Student: Which surface of the target does this antibody Fv cover?

Tutor: The target is a CDGSH-type iron-binding zinc finger domain protein. The Fv lies across strands bearing lysines and hydrophobic side chains, the neighbouring loops and the N-terminus. All structures and outcomes here come from computational prediction, not measurement.

Student: Here is the target: MSMAEETGTAPAVVIKVVDNGPYQVKGPVRLVDHNGEEYELTGRTQLLCRCGNSAKKPFCDGAHVRTGFAATRAVVEAE

And the starting binder: VH: QVQLVQSGAEVKKPGASVKVSCKAFGYTFTSYYMHWVRQAPGQGLEWVGWINPKSGDTNYAQKFQGRVTMTRDTSISTAYMELSRLRSDDTAVYYCARMDKDEAIFDIWGQGTMVTVSS VL: DIQMTQSPSSVSASVGDRVTIACRASESIGFGLNWYQQRPGKAPQLLIYAAIILQSGVPSRFSGSGSGTDFTLTINSLQPEDFATYYCQQALKSPLTFGGGTKLEIK

The predicted pose of the binder on its target:
């Protein structure tokens, strides 16, 4: 049990882009495949593949480390 | 600097009680649950329970229900764990650990308090 | 209660070796797994959370993998300071439970 139960608020979903790694999705989310079917999600955090090499897509399995995946935040030019 | 400082080692006889303290420094004491984890000599880690320092609410592992009482004093940022009716297999190092609610991790641990129960 | 099973219970390896430690949950815990390192005489320290994410300040030679029920901690290029016991811990629900530990001895 953790303090998250005590807050009782309707939490926003936070997506953290892990450095050279997966997307960490924190909060309530529905994950839907290309046919509209929902994935079963366990717990409060999900790690989604960013590198494209997971054997358990769309979920991370650590392949970003095995493949040496590198991703730098892109510079977005101001208009 | 964030840290947890525990009270010193205790030697007790079977049937006695012990109360271990855990003083928090460098953060808002009432914003984080405090957990207690013990480790018998040469053994693994065993969760004892938690206290919410803001409300005083507690949750104990079933094994300790009826023998453990967790309290706190918010004016001095201190959590306490009291274990009664001690027996020799309660001999262990008792740790307090702060839980980071966002990631559900024990990010800060106290140094541990050795409690020895000798017959 | 969710039971956490670690293997091996101990391992002896040389500096520079690659070591893997396995952890299995009795039911799916998703990504709700943490890894801790405990050096002799010290409190545990967090290495990895959410099964895969390195805690700030942890050397990049440590990595975690897995989800659901099967998880692995890997140490690449083992260093002398890595002599310690490693614990997995499920963070999905109470009672919080730990694996039995894996003692790593460096020769």
């Amino acid at each position: 049990m953790s303090m998250a139960e005590e807050t009782g608020t309707a939490p926003a979903v936070v997506i953290k882009v892990v450095d050279n790694g997966p997307y960490q999705v924190k909060g309530p989310v529905r994950l839907v495949d290309h046919n509209g079917e929902e994935y079963e999600l366990t717990g409060r955090t999900q790690l989604l593949c960013r590198c494209g090499n997971s054997a358990k897509k769309p979920f991370c399995d650590g392949a970003h480390v095995r493949t040496g995946f590198a991703a730098t935040r892109a510079v977005v030019e101001a208009e | 600097q964030v840290q947890l400082v525990q009270s010193g080692a205790e030697v007790k006889k079977p049937g006695a009680s012990v109360k271990v303290s855990c003083k928090a420094f460098g953060y808002t004491f009432t914003s984080y649950y405090m957990h207690w984890v013990r480790q018998a000599p040469g053994q693994g880690l065993e969760w004892v329970g938690w206290i919410n320092p803001k409300s005083g609410d507690t949750n104990y592992a079933q094994k300790f229900q009826g023998r453990v009482t967790m309290t706190r004093d918010t004016s001095i940022s201190t959590a306490y764990m009291e274990l009664s009716r001690l027996r020799s297999d309660d001999t262990a190092v008792y740790y307090c650990a702060r839980m980071d609610k966002d990631e559900a991790i024990f990010d800060i641990w106290g140094q541990g308090t050795m409690v020895t129960v000798s017959s | 209660d969710i039971q956490m099973t670690q293997s091996p219970s101990s391992v002896s390896a040389s500096v520079g070796d690659r070591v893997t430690i396995a952890c299995r949950a009795s039911e799916s815990i998703g990504f709700g797994l943490n890894w801790y390192q405990q050096r002799p005489g010290k409190a545990p320290q967090l290495l990895i959370y959410a099964a895969i994410i390195l805690q700030s300040g942890v050397p990049s030679r440590f990595s975690g993998s897995g989800s659901g029920t099967d998880f692995t901690l890997t140490i690449n290029s083992l260093q002398p300071e890595d002599f310690a016991t490693y614990y997995c811990q499920q963070a999905l629900k109470s009672p919080l439970t730990f694996g039995g530990g894996t003692k790593l001895e460096i020769k």

Tutor: Numbering is sequential along each chain. Binder residues are marked HC (heavy chain) or LC (light chain), and unmarked residues are the target's. Each mutant is made from the best design so far, the template, and compared with it.

Student: HC Lys101 grazes Met3 and Ala4, while HC Glu103 hydrogen-bonds to Gln24 and salt-bridges Lys26. How do HC Lys101Ile and HC Glu103Asp affect the thermodynamic favourability of binding?

Tutor: It is predicted to be about the same, so the template stays. HC Ile101 makes no lasting contact, and HC Asp103 keeps both partners, so the shorter acid apparently suffices.

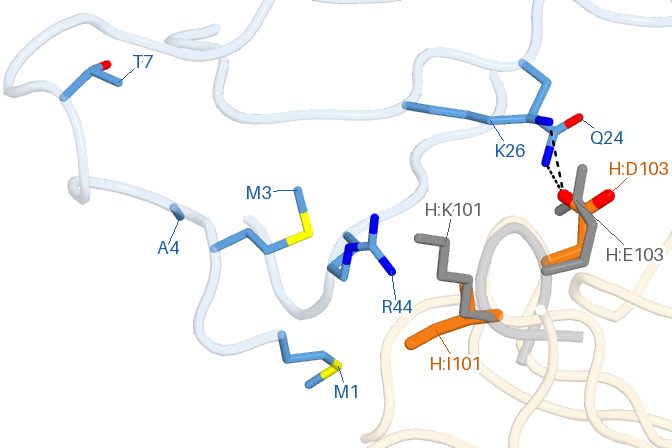
HC Lys101Ile and HC Glu103Asp near Met3, Gln24 and Lys26, with old side chains gray, new ones orange and target residues blue. Dashes in these pictures mark polar contacts in a single prediction; the discussion ignores those that don't recur across predictions.

Student: Neither HC Ala104 nor LC Gly32 holds a contact. Is binding diminished with HC Ala104Asp and LC Gly32Asp?

Tutor: No, predicted binding is enhanced, and this becomes the template. HC Asp104 salt-bridges Lys26, while HC Glu103 switches to Lys16. LC Asp32 rests against Arg44 and hydrogen-bonds to Thr45 and the backbone of both. Either new acid could help on this basic, polar surface.

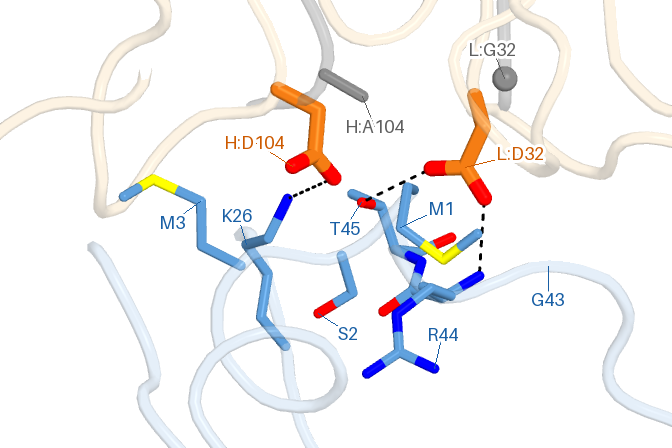
LC Gly32Asp and HC Ala104Asp with Lys26, Arg44 and Thr45.

Student: HC Met99 brushes Met3, and HC Glu103 engages Lys16 and Gln24. Does binding go up, down or stay flat with HC Met99Phe and HC Glu103Asp?

Tutor: Up, in the prediction, and both swaps carry forward. HC Asp103 keeps those partners, HC Phe99 has no stable contact, and LC Ile53 gains Pro22. These contacts don't clearly explain the gain.

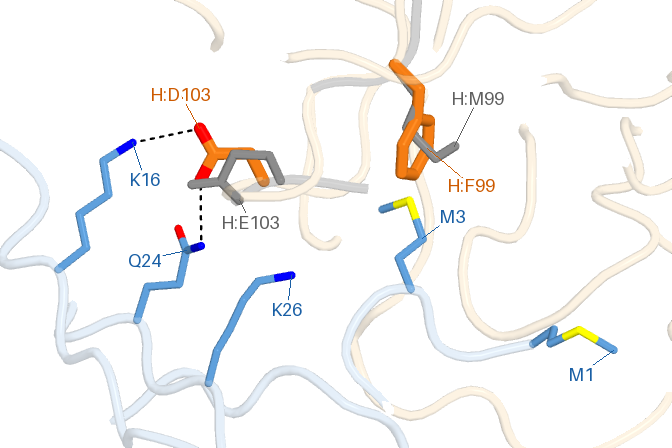
HC Glu103Asp and HC Met99Phe with Met3, Lys16 and Gln24.

Student: HC Lys101 just reaches Lys26, and LC Ser94 has no regular partner. Is binding preserved, improved or reduced following HC Lys101Trp and LC Ser94Ile?

Tutor: Reduced, as modelled. HC Trp101 lies against Lys26 and bonds to it through its own backbone, and LC Ile94 meets Met3. However, LC Asp32 loses its packing against Arg44, so the added bulk may unsettle a more useful contact.

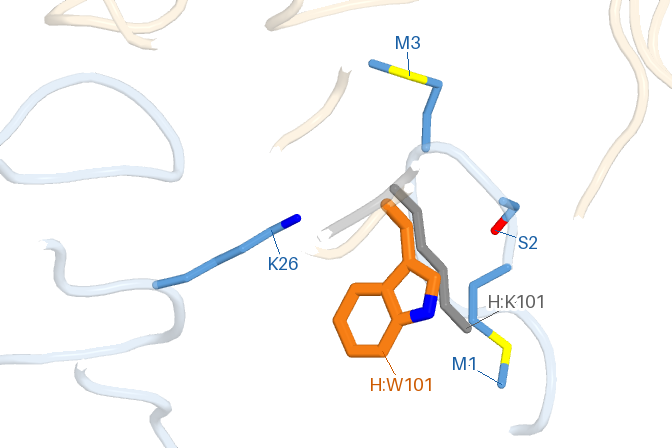
HC Lys101Trp with Met3 and Lys26.

Student: LC Phe31 sits against Gln46, Leu47 and Phe59. LC Leu92 touches Gly43, and its backbone bonds to Arg44. What do LC Phe31Thr and LC Leu92Phe do to the favourability of binding?

Tutor: It is predicted to go down. LC Thr31 bonds to the Thr45 backbone but gives up the ring's packing, and LC Phe92 keeps only Gly43. The new polar contact probably cannot repay those losses.

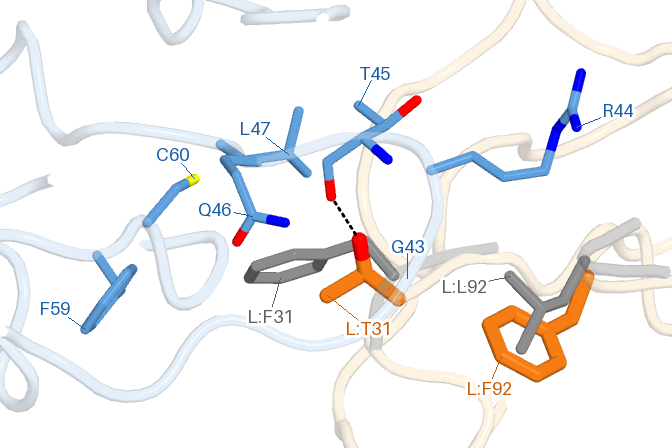
LC Phe31Thr and LC Leu92Phe with Gly43, Thr45, Leu47 and Phe59.

Student: So LC Phe31 still covers that patch, and HC Lys101 still skims Lys26. Do HC Lys101Glu and LC Phe31Tyr diminish binding?

Tutor: No, computed binding is enhanced, and both join the template. LC Tyr31 keeps Gln46 and Leu47 and hydrogen-bonds to the Cys60 backbone, while LC Ser67 gains a bond to Lys56. HC Glu101 makes only glancing contacts, so the ring's new hydroxyl is the likelier contributor, though the pair cannot settle that.

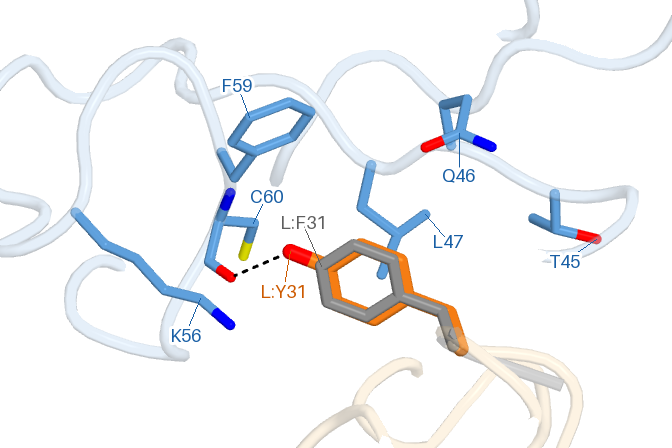
LC Phe31Tyr with Gln46, Leu47, Lys56 and Cys60.

Student: The LC Ala91 backbone bonds to Arg44, and LC Ser94 grazes Met1. Up, down or flat for LC Ala91Val with LC Ser94Leu?

Tutor: Predicted binding is flat, and neither is kept. LC Val91 retains the bond, plausibly because it needs no particular side chain. LC Leu94 finds no partner, and LC Leu92 loses its bond to Arg44 without evident cost.

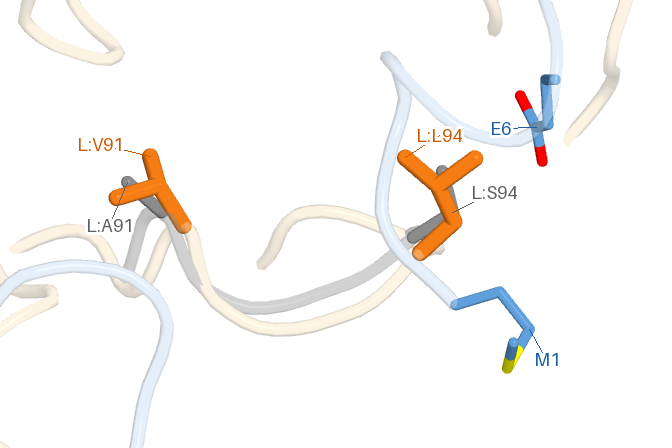
LC Ala91Val and LC Ser94Leu with Met1 and Glu6.

Student: LC Tyr31 holds Gln46, Leu47 and Cys60, and LC Leu92 contacts Met1, Gly43 and Arg44. Is binding preserved, improved or reduced after LC Tyr31Met and LC Leu92Asn?

Tutor: The prediction is reduced binding. Both new residues merely brush the target, and the bonds from LC Asp32 to Thr45 and LC Ala91 to Arg44 go. Flexible methionine and polar asparagine seem to fit this surface less snugly.

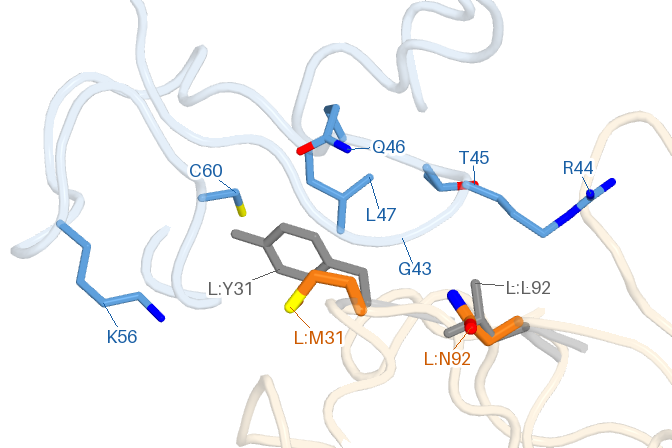
LC Tyr31Met and LC Leu92Asn with Gly43, Arg44, Leu47 and Cys60.

Student: HC Asp104 now salt-bridges both Lys26 and Arg44, and LC Tyr49, in the framework, hydrogen-bonds to Lys16. How does favourability respond to HC Asp104Lys and LC Tyr49Leu?

Tutor: It goes down in the model, and the binder shifts position. HC Lys104 has no stable contact, LC Leu49 only grazes Gln24, and HC Asp103 trades Lys16 for Lys26. Charge repulsion and the missing hydroxyl could both contribute.

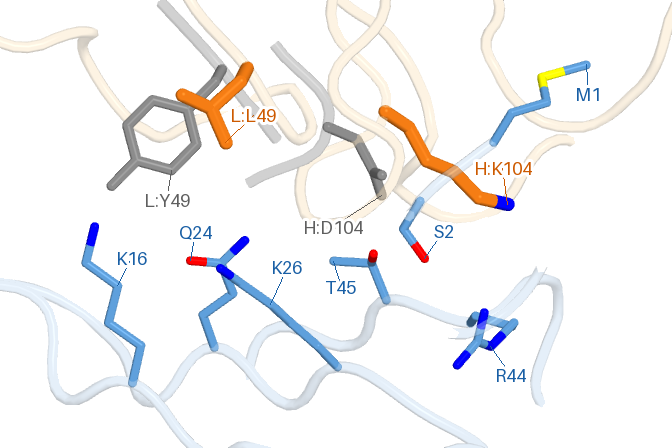
HC Asp104Lys and LC Tyr49Leu with Lys16, Lys26 and Arg44.

Student: LC Tyr31 spans Gln46, Leu47 and Cys60, while LC Asp32 grips Arg44 and Thr45. Is binding diminished by LC Tyr31Arg with LC Asp32Glu?

Tutor: Yes, predicted binding is greatly diminished. Both replacements keep the hydrogen bonds, but their packing against Gln46 and Arg44 disappears, as does LC Leu92's against Gly43. Shape and reach appear to matter beyond the bonds themselves.

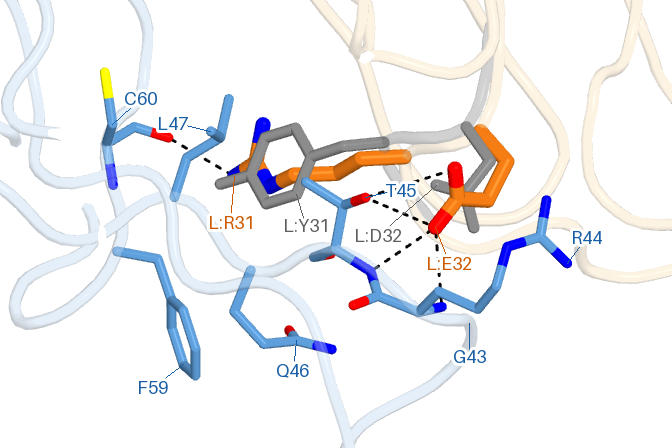
LC Tyr31Arg and LC Asp32Glu with Arg44, Thr45, Leu47 and Cys60.

Student: LC Tyr31 bonds to Cys60, and the LC Leu92 backbone to Met1 and Arg44. Is binding up, down or flat with LC Tyr31Leu and LC Leu92Pro?

Tutor: Sharply down, as computed. LC Leu31 still covers Gln46 and Leu47, and LC Pro92 touches Arg44, but those bonds vanish. Leucine lacks a hydroxyl, and proline has no backbone NH and restricts the loop, which may explain the drop.

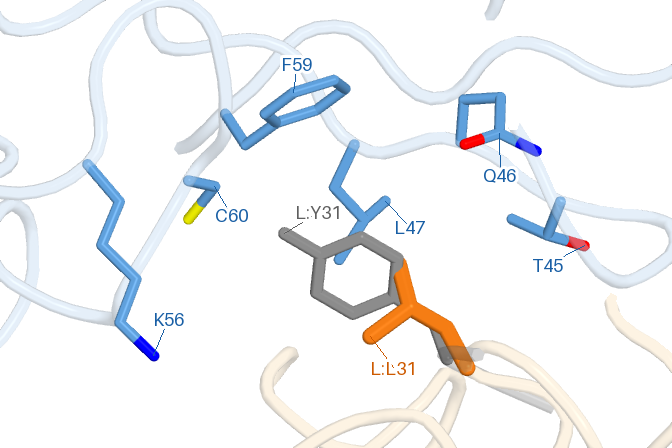
LC Tyr31Leu with Gln46, Leu47 and Cys60.

Student: LC Ala50 nestles against Leu47, and LC Ser94 skims Met1. Do LC Ala50Met and LC Ser94Lys preserve, improve or reduce binding?

Tutor: They are expected to reduce it. LC Met50 reaches Thr45 as well as Leu47, while LC Lys94 holds nothing. The binder moves and LC Asp32 loses its bonds to Thr45, suggesting that methionine crowds a tight spot.

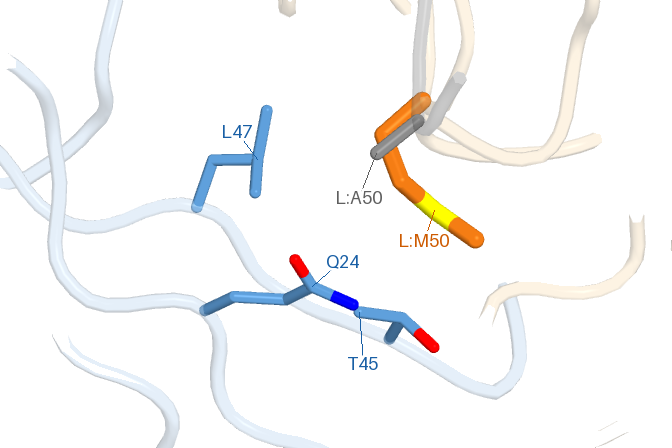
LC Ala50Met with Gln24, Thr45 and Leu47.

Student: LC Gly30 lightly touches Thr42, and LC Tyr49 bonds to Lys16. How is favourability affected by LC Gly30His and LC Tyr49Trp?

Tutor: It falls steeply in the prediction. LC His30 meets Thr42 and bonds to Gln46, and LC Trp49 leans on Lys16 and Gln24 without the old hydrogen bond. HC Asp103 loses Gln24, and LC Ala91 and LC Leu92 lose their bonds to Arg44. The larger rings may displace these established contacts.

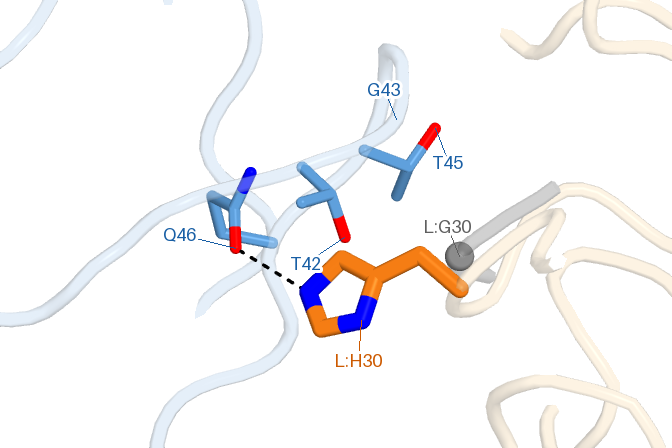
LC Gly30His with Thr42 and Gln46.

Student: HC Asp103 pairs with Lys16 and Gln24, and LC Gly30 lies by Thr42. Is binding diminished with HC Asp103Tyr and LC Gly30Arg?

Tutor: Yes, severely, according to the model. HC Tyr103 only rests against Lys16, which also loses its bond from LC Tyr49. LC Arg30 contacts Thr42, Gly43 and Gln46. The cost could lie in removing the charge, the glycine's flexibility or both.

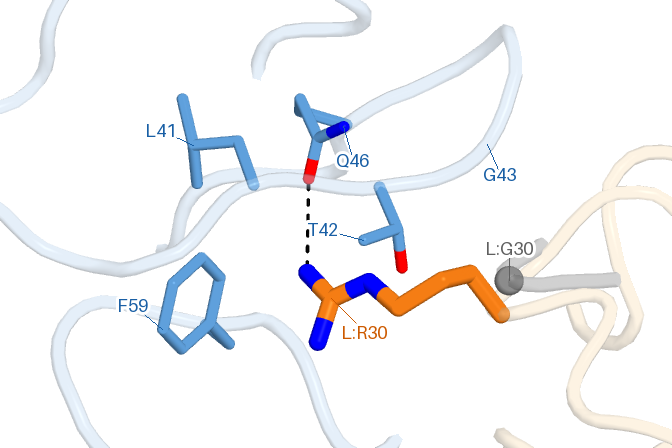
LC Gly30Arg with Thr42, Gly43 and Gln46.

Student: Starting from those same contacts, is it up, down or flat for HC Asp103Asn with LC Gly30Leu?

Tutor: Predicted binding is far down. HC Asn103 keeps Gln24 but loses the Lys16 salt bridge, and LC Leu30 meets Gly43. Asparagine is close to aspartate in size, which points to charge. Yet every mutant replacing LC Gly30 fares very poorly, so the causes stay entangled.

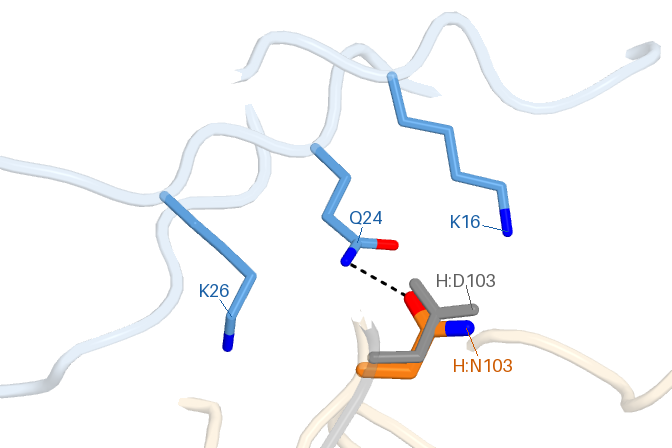
HC Asp103Asn with Lys16, Gln24 and Lys26.

Student: HC Asp104 bridges Lys26 and Arg44, whereas LC Leu96 has no consistent contact. Is binding preserved, improved or reduced following HC Asp104Phe and LC Leu96Ser?

Tutor: Reduced, by prediction. HC Phe104 lies against Arg44, and LC Ser96 remains unengaged. The lost salt bridges are the likely cost, consistent with the earlier lysine swap there.

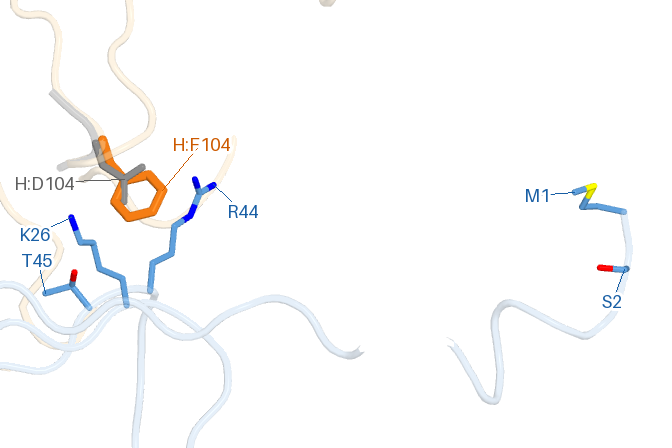
HC Asp104Phe with Lys26 and Arg44.

Student: HC Glu101 brushes Met3, Ala4 and Lys26, and the LC Ala91 backbone bonds to Arg44. What happens to favourability with HC Glu101Lys and LC Ala91Val?

Tutor: It is essentially unaffected in the model, so the template stands. HC Lys101 holds no contact, and LC Val91 keeps the bond. Tolerance of this reversal suggests that LC Tyr31 supplies the gain it earlier shares with HC Glu101.

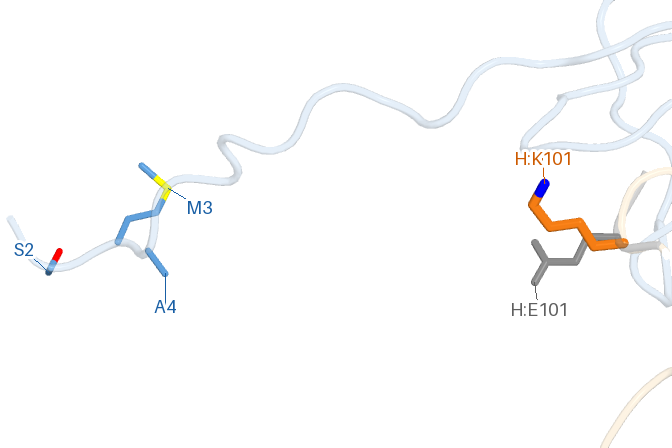
HC Glu101Lys with Ser2, Met3 and Ala4.

Student: HC Phe99 grazes Met3, and LC Tyr31 engages Gln46, Leu47 and Cys60. Do HC Phe99Leu and LC Tyr31Leu diminish binding?

Tutor: Yes, modelled binding is diminished. HC Leu99 has no firm contact, LC Leu31 keeps only Leu47, and LC Ser67 loses Lys56. Losing the tyrosine probably matters, though the other swap may contribute.

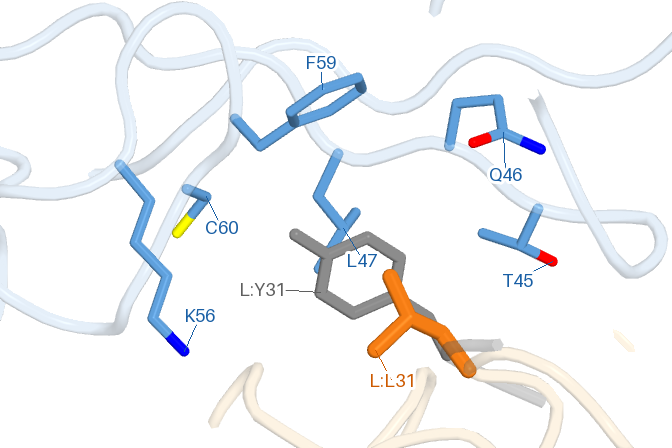
LC Tyr31Leu with Leu47, Lys56 and Cys60.

Student: Which design is best overall?

Tutor: The template with HC Met99Phe, HC Lys101Glu, HC Glu103Asp, HC Ala104Asp, LC Phe31Tyr and LC Gly32Asp. Its predicted binding is far better than the starting design's, with moderate confidence in the interface.

Its sequence is: VH: QVQLVQSGAEVKKPGASVKVSCKAFGYTFTSYYMHWVRQAPGQGLEWVGWINPKSGDTNYAQKFQGRVTMTRDTSISTAYMELSRLRSDDTAVYYCARFDEDDDIFDIWGQGTMVTVSS VL: DIQMTQSPSSVSASVGDRVTIACRASESIGYDLNWYQQRPGKAPQLLIYAAIILQSGVPSRFSGSGSGTDFTLTINSLQPEDFATYYCQQALKSPLTFGGGTKLEIK

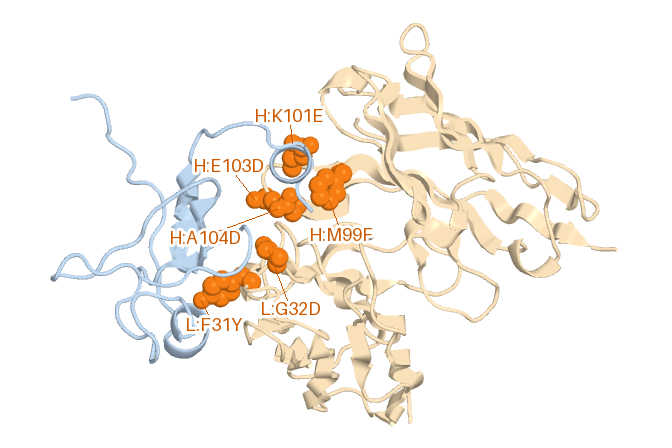
The whole final complex, with the target pale blue, the binder pale orange and side chains that differ from the start as orange spheres.

Student: What does this target want from a binder?

Tutor: The swaps come in pairs, so individual roles are inferred. The predictions favour short acids facing its basic residues: HC Asp103 at Lys16 and Gln24, HC Asp104 at Lys26 and Arg44, and LC Asp32 along Arg44 and Thr45. They also favour an aromatic ring at LC position 31, preferably tyrosine, covering Gln46 and Leu47 while bonding to Cys60.

Around these, the best model has small LC Ala50 and hydrophobic LC Ile52 and LC Ile53 against Leu47, LC Tyr49 bonded to Lys16, and the backbones of LC Ala91 and LC Leu92 holding Arg44. HC position 101 accepts either charge. The predictions argue against removing the acids or that ring, replacing LC Leu92, and adding bulk at LC positions 30 and 50, even when the larger side chain makes new contacts.